# A nanobody against a Chloroflexota CopG family regulator

The target was a CopG family transcriptional regulator from Chloroflexota. Its site joined a loop spanning residues that included histidine and glutamate, a short helix leading into a patch of hydrophobic strand residues, and an acidic helical turn ending in tryptophan.

Target sequence: MRYARCIHNEGNEASLDVGSIYKVLRTTETEKASGMLRVVDNEGEDYLYPDDWFEPVPEREIASMLSEPLTIYVSQLVKTEIRDRANARGISMSAVVRTWIDERLDLPAQAGQAAS

Starting nanobody: QVQLQESGGGLVQPGGSLRLSCAASGRTFSIYPMSWFRQAPGKEREFVATAKKYGGSTFYADSVQGRFTVSRDNAKNTVYLQMNSLKPEDTAVYYCAIFNQDSSGRYVLYWGQGTQVTVSS

Co-folded model of the target and the binder:
């Protein structure tokens, strides 16, 4: 399990939002057996939380969500190179960039990249 | 500071039963899982059972499944371990454990002092 949705946040409302998805890191055998899960919370740092505060989210469900914008400025040369690759593959410039980001972050390939 | 107090250990014959209790004091324990571990002479400490707050869920090591029952009383911050059909292999010091923060903010597992269970003829 690499991602989980928060379903309880009792006493930790600043660090976790119910309904939000969080990254799950490796946990020792003792921590797992004790019912704990290592999670990167709202502050961007990992902490242990009770594992029954979370439900698993399949990676393919996350990978199919194109819901968060990212705006960046690039050089004219970089933009031209991205456009050339997009045209050669018959996909959007965003799909080219998403593929590179997913590869760099070691994420599964996203459905629908050719359409966006 | 976290304080854990186990009780209920003793000498029992094979096939017998014991009930262990662990009372927790200090910060909010009602939201965290409470666990039992055990350590036999010359062996590593091993997991036995965990009682979680939500979902009514309990979790057991394979070696005790069906014979041991863990439960908790969140109002008393107490976890119980009902041990039935005891075998000589269950002979160990039994420890209660809970995760909580230390003085630096790091989550660590806190242990009780342990209670001896001896299963012998």
């Amino acid at each position: 399990m690499r991602y989980a949705r928060c379903i309880h946040n009792e006493g930790n409302e600043a660090s976790l939002d119910v309904g939000s998805i969080y990254k799950v890191l490796r946990t020792t055998e003792t921590e797992k057996a004790s019912g704990m899960l290592r999670v990167v919370d709202n502050e961007g740092e990992d902490y242990l939380y009770p594992d029954d505060w979370f439900e698993p989210v399949p990676e393919r469900e996350i990978a199919s969500m194109l819901s968060e914008p990212l705006t960046i400025y690039v050089s004219q040369l970089v933009k031209t190179e991205i456009r050339d690759r997009a045209n050669a593959r018959g996909i959007s410039m965003s799909a080219v960039v998403r593929t590179w980001i997913d590869e760099r972050l070691d994420l599964p390939a996203q459905a629908g990249q050719a359409a966006s | 500071q976290v304080q854990l107090q186990e009780s209920g250990g003793g000498l029992v014959q094979p096939g017998g039963s014991l009930r262990l209790s662990c009372a927790a004091s200090g910060r909010t324990f009602s939201i965290y899982p409470m666990s039992w571990f055990r350590q036999a002479p010359g062996k590593e400490r091993e997991f036995v059972a965990t009682a979680k707050k939500y979902g009514g869920s309990t979790f057991y090591a394979d070696s005790v499944q069906g014979r041991f029952t863990v439960s908790r009383d969140n109002a008393k911050n107490t976890v119980y371990l009902q041990m039935n059909s005891l075998k000589p292999e269950d002979t160990a010091v039994y420890y209660c454990a809970i995760f909580n923060q230390d003085s630096s903010g790091r989550y660590v597992l806190y242990w009780g002092q342990g209670t001896q269970v001896t299963v012998s003829s």

All structures were computed, and every change in binding reflects a model's judgment of the interface rather than a measurement. Numbering runs sequentially along each chain, not by an antibody scheme. Each design was made from the best so far, called the parent.

## CDR2 and CDR3 across the site

L109Q changed a CDR3 leucine that only grazed target T30 and S34. The binder was predicted to hold the target about as tightly as the parent, which was kept. The glutamine hydrogen-bonded to S34, perhaps gaining little because water satisfies such groups equally well.

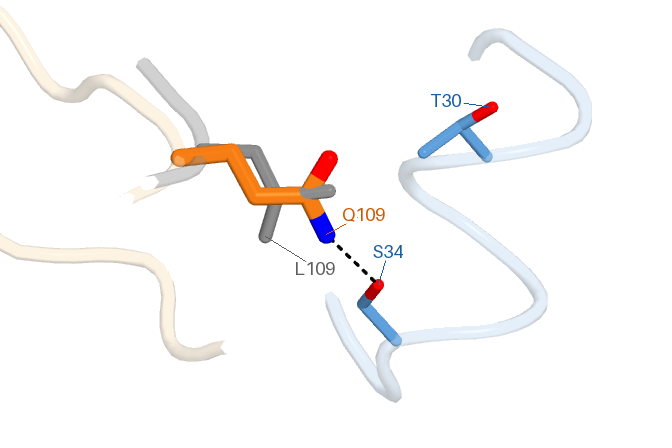
L109Q beside target T30 and S34, with the old side chain gray, the new one orange and target residues blue. These views use one predicted model apiece and draw its polar contacts as dashes; the text goes by what most predictions agree on, which may be fewer bonds.

Y54G removed a CDR2 tyrosine that lay against target H8, D52 and W53, hydrogen-bonding to E10 and, through its backbone, to D52. Predicted binding declined, and the model could not place the binder reliably. The ring probably supplied packing that glycine could not.

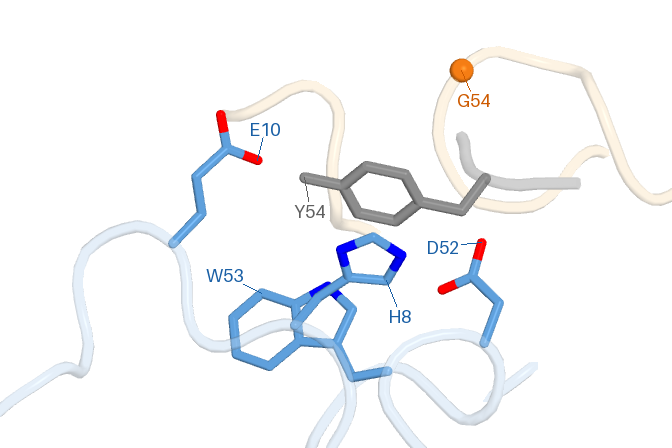
Y54G laid onto the parent's pose, with target H8, E10, D52 and W53.

The next design combined K53Y, Y54N, Y107K and L109V. Besides altering positions 54 and 109, it replaced binder K53, salt-bridged to target E10 and backbone-bonded to D52, and binder Y107, resting on target Y47 and L48. The prediction was poorer binding, with no dependable pose. Losing a salt bridge and aromatic packing together may have been too much, but no single change could be blamed.

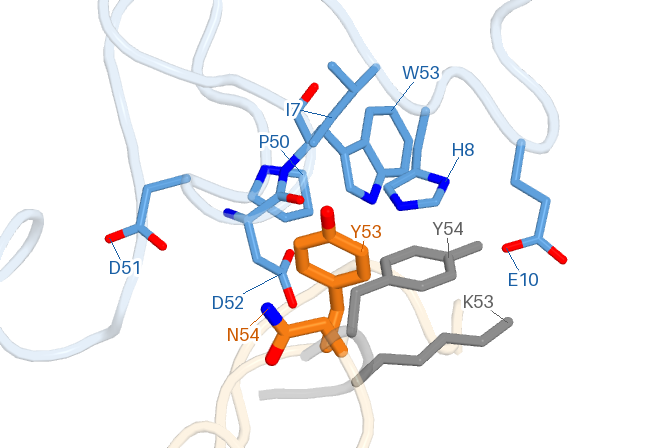
Y54N and K53Y laid onto the parent's pose, near target H8, E10, D52 and W53.

F99R replaced a CDR3 phenylalanine nestled against target E31, S34, M36 and L48. This was expected to compromise binding, and no trustworthy pose emerged. Despite the nearby glutamate, a charge probably suited the greasy M36 and L48 surface badly.

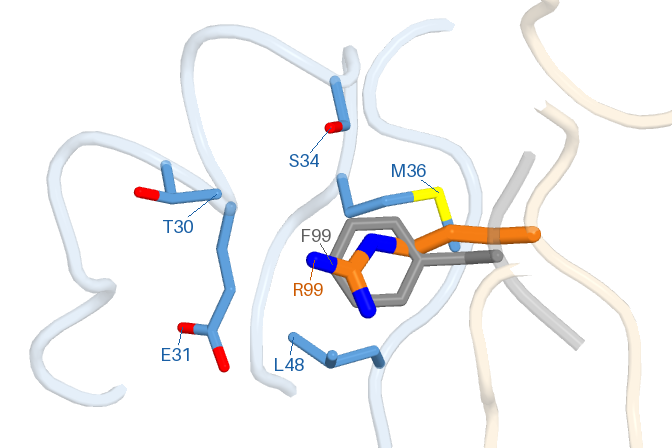
F99R with target T30, E31, S34, M36 and L48.

Y54D and L109R together replaced the ring against target H8 and W53 and the leucine near T30. Computed affinity was lower than the parent's, and the placement was uncertain. Aspartate might have been repelled by target E10 and D52, although its effect was not separated from the arginine's.

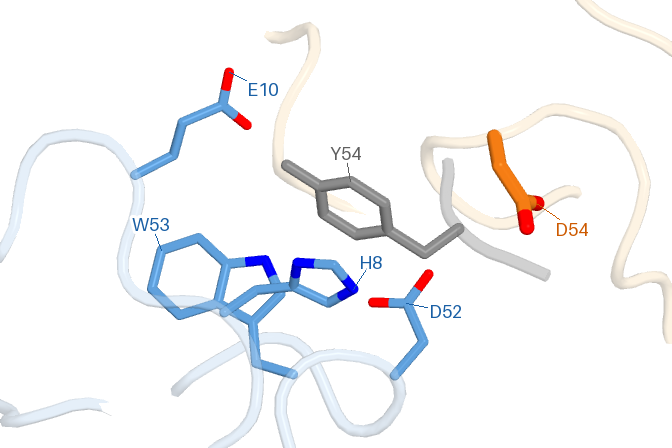
Y54D laid onto the parent's pose, with target H8, E10, D52 and W53.

Y54S put a small hydroxyl side chain in place of the tyrosine that reached target E10. Modelling suggested looser binding, again without a settled pose. Serine was presumably too short either to reach E10 or to cover H8 and W53.

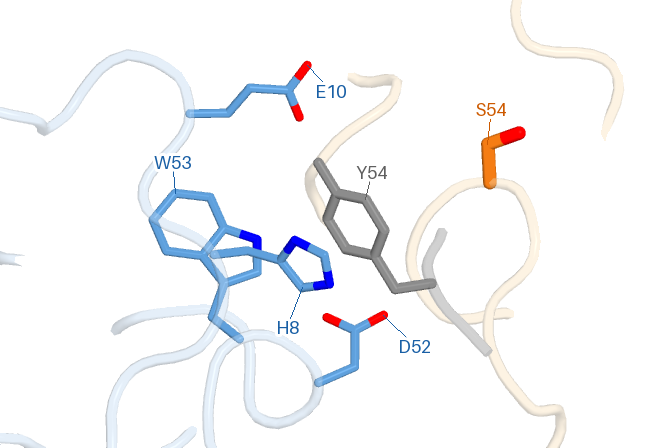
Y54S laid onto the parent's pose, with target H8, E10, D52 and W53.

## The M36 patch and the acidic turn

F99Y added a hydroxyl to the ring against target E31, S34, M36 and L48. This design was predicted to bind more tightly and became the parent. Tyrosine kept the same neighbors, while binder framework residue F59 gained contact with target A33. Keeping the ring probably preserved the packing, but no new hydrogen bond appeared to explain the gain.

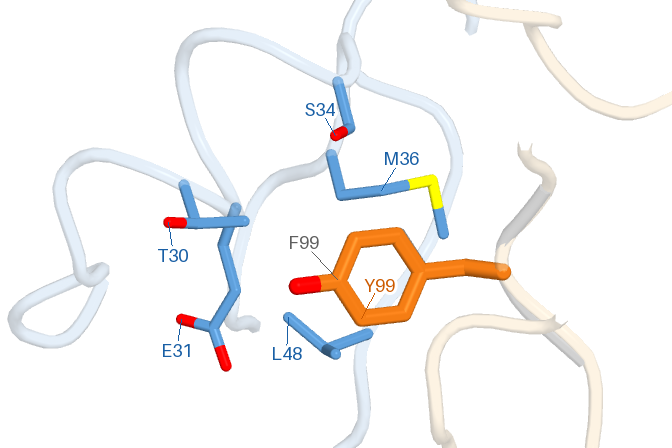
F99Y with target T30, E31, S34, M36 and L48.

Y54F removed only the hydroxyl from the tyrosine bonded to target E10. Predicted binding declined, so the change was dropped. The ring still met H8, D52 and W53, and the backbone bond survived. The missing E10 hydrogen bond was the likely cost in this parent.

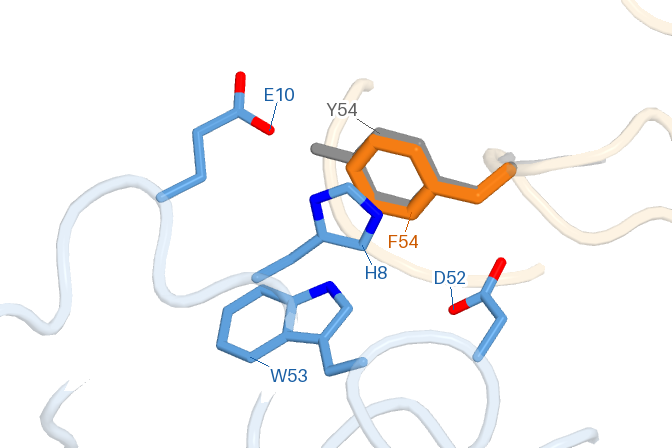
Y54F with target H8, E10, D52 and W53.

Y54F was then combined with G55R, Q101R and Y107F. Binder G55 and Q101 had no consistent target contacts, and Y107 lay on target L48. The forecast was improved binding, and all four changes were carried forward.

Binder R55 lay against target D52 and made a backbone hydrogen bond to it, R101 met Y47, F107 covered Y47 and L48, and F54 extended to I7. Binder K53 lost its backbone bond to D52, and P33 its contact with S34. Added positive charge plausibly suited this acidic site, though neither arginine formed a salt bridge. Since Y54F alone had hurt, its companions apparently compensated, but none could be credited individually.

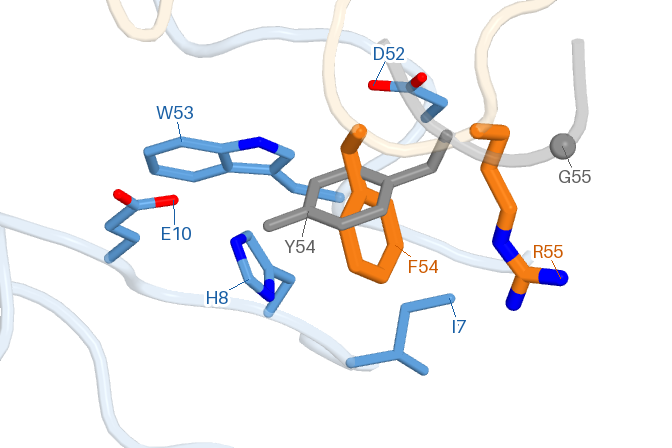
Y54F and G55R with target I7, H8, E10, D52 and W53.

## CDR1 and CDR3 around target S34

S35A changed a CDR1 serine that sat just within reach of target A33 and S34. Binding was expected to suffer, and the parent stayed. Alanine settled against S34, and CDR3 gained contacts with target E10, G11 and N12. However, binder I31 left E10, Y32 left P50, and T50 lost its hydrogen bond to the A33 backbone. The serine may have helped seat the binder.

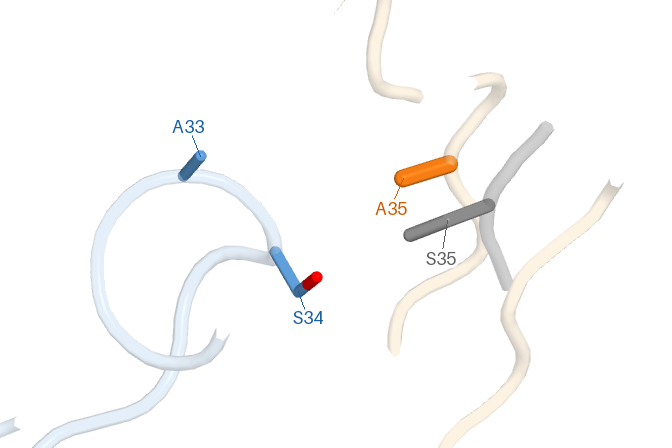
S35A with target A33 and S34.

F29S replaced a CDR1 phenylalanine that had no lasting contact with the target. Computed affinity was higher, making this the new parent. Serine made no steady contact either, but binder F107 gained target M36. The effect was presumably indirect, perhaps through loop shape, and the contacts did not establish a cause.

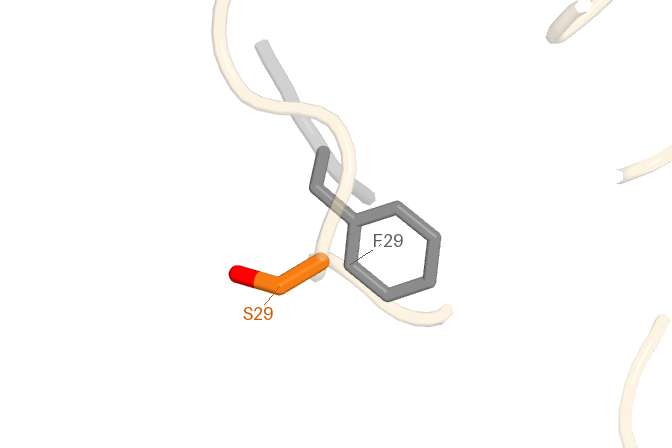
F29S, with no target residue close enough to be drawn.

F107V shrank a CDR3 ring that by now lay against target M36, Y49, P50 and W53. The model suggested essentially unchanged binding, and phenylalanine was retained. Valine sat on Y47 and L48 instead, while binder Y32 picked up M36. This hydrophobic stretch seemed to allow more than one way of covering it.

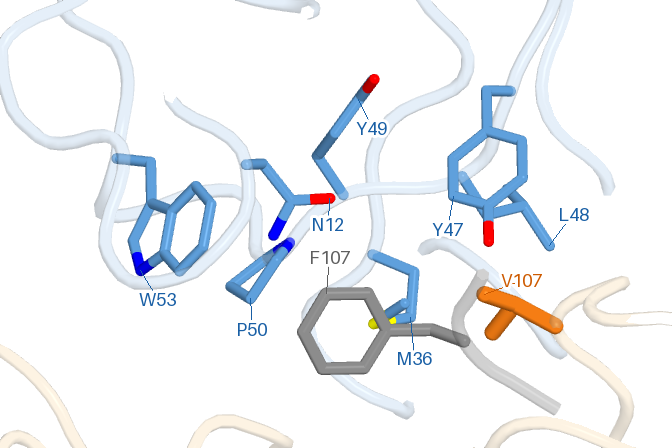
F107V with target M36, Y47, L48, Y49, P50 and W53.

P33A came with the reversions F54Y, R55G and R101Q. Binder P33 had touched target S34 and M36, F54 had met I7, H8, D52 and W53, R55 had engaged D52, and R101 had hydrogen-bonded to N12 and the E10 backbone. The design was predicted to bind about as tightly as the parent and was not adopted.

Binder A33 only brushed S34, Y54 scarcely reached D52, and G55 made no steady contact, while Q101 kept a bond to N12. New links may have offset the losses: binder Y32 hydrogen-bonded to target W53, and K52 formed a salt bridge with D52. Neither the arginines nor close packing at position 54 appeared indispensable in this setting.

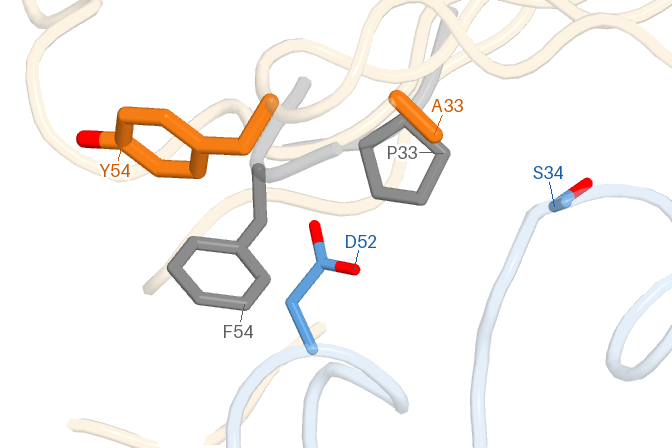
F54Y and P33A with target S34 and D52, the old binder laid onto the new pose.

L109Y enlarged the leucine that now only skimmed target T30. Modelled binding declined, and leucine stayed. Tyrosine lay against T30 and S34 and hydrogen-bonded to S34, so the added contacts did not explain the loss. Its rigid bulk may have fitted less easily than leucine or glutamine.

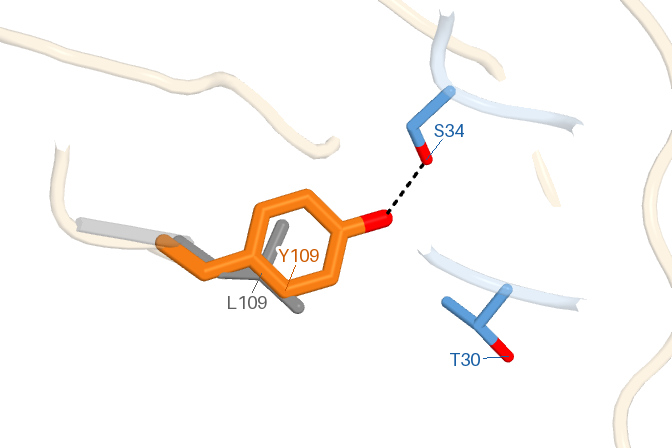
L109Y with target T30 and S34.

P33N and L109Q together replaced the proline on target S34 and M36 and the leucine near T30. The prediction was improved binding, and both changes entered the parent. Binder N33 hydrogen-bonded to the backbone of target S34 and G35, Q109 to S34, and Y32 to W53. Binder K52 lost its packing against D52, and F54 against I7.

An asparagine amide can satisfy exposed backbone groups as proline cannot. L109Q alone had been neutral, which pointed toward P33N, but that comparison used an earlier parent and the pair may have cooperated.

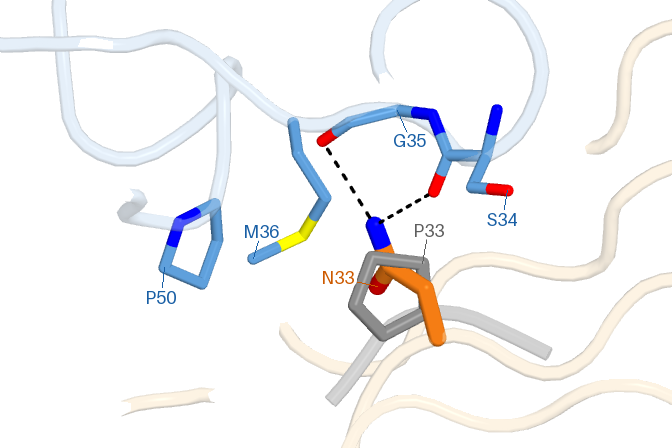
P33N with target S34, G35, M36 and P50.

## The rim of the binding loops

S30N changed a CDR1 serine with no regular target partner. Binding was expected to be essentially untouched, and the parent was kept. Asparagine found no partner either, consistent with a position outside the contact surface.

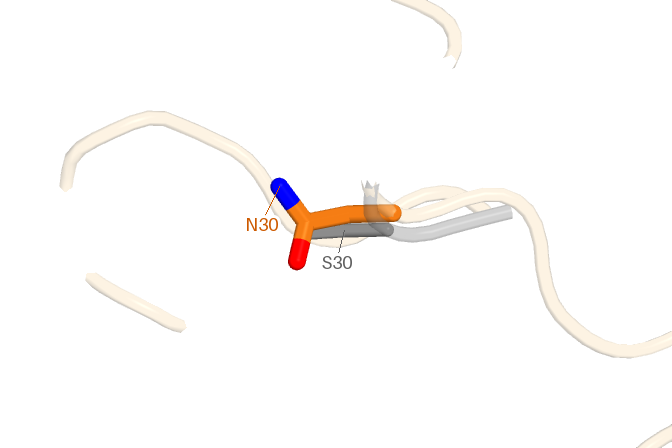
S30N, with no target residue close enough to be drawn.

N100L replaced a CDR3 asparagine that made no steady target contact. Computed affinity was similar, so asparagine stayed. Although flanked by the contacting binder residues Y99 and R101, leucine did not engage the target and probably pointed elsewhere.

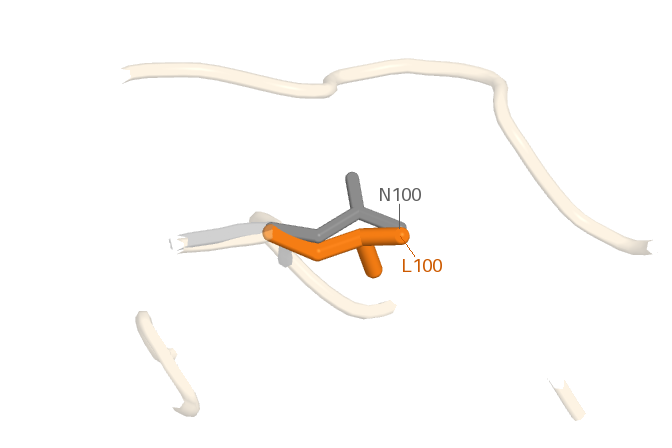
N100L, with no target residue close enough to be drawn.

S57R put a positive charge on a CDR2 position that had no consistent target contact. The modelled complex suggested no real change in binding, and the design was not taken forward. Arginine found no partner, while binder R55 lost its backbone bond to target D52 and R106 its hydrogen bond to Y47. Extra charge alone seemed insufficient, even against an acidic site.

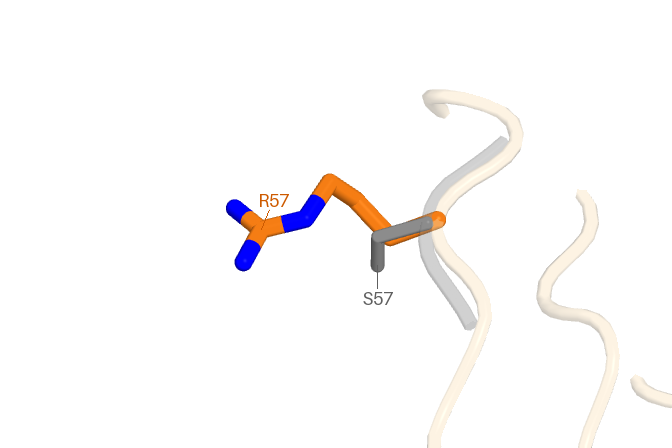
S57R, with no target residue close enough to be drawn.

## The interface as a whole

The best design carried F29S, P33N, Y54F, G55R, F99Y, Q101R, Y107F and L109Q. It was predicted to bind far better than the starting nanobody, with a confidently modelled interface.

Final nanobody: QVQLQESGGGLVQPGGSLRLSCAASGRTSSIYNMSWFRQAPGKEREFVATAKKFRGSTFYADSVQGRFTVSRDNAKNTVYLQMNSLKPEDTAVYYCAIYNRDSSGRFVQYWGQGTQVTVSS

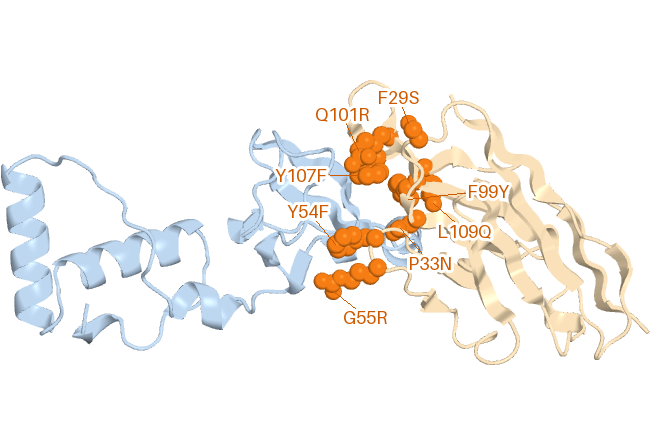
The final complex, with the target pale blue, the binder pale orange and side chains that differ from the start as orange spheres.

The predictions favored aromatic cover for the target's hydrophobic surfaces. Binder position 99 did best with tyrosine against target M36 and L48. Position 54 generally favored a ring by target H8 and W53, with phenylalanine succeeding only alongside other changes. Position 107 accepted phenylalanine or valine, while binder Y32 covered target P50 and W53. Framework residues F37, F47 and W111 rested on the target's T30 to A33 helix.

Around that packing, the favored design placed well-matched polar groups. Binder N33 and T50 bonded to the target backbone from A33 to G35, and Q109 to S34. Binder K52 paired with target D51, R55 backbone-bonded to D52, R101 and G105 engaged the E10 to N12 loop, and R106 met Y47. The predictions also preferred serine at binder positions 29 and 35, apparently for indirect reasons.

They disfavored glycine or small polar residues at binder position 54, arginine at 99 and tyrosine at 109, and showed no benefit from the changes tried at 30, 57 and 100.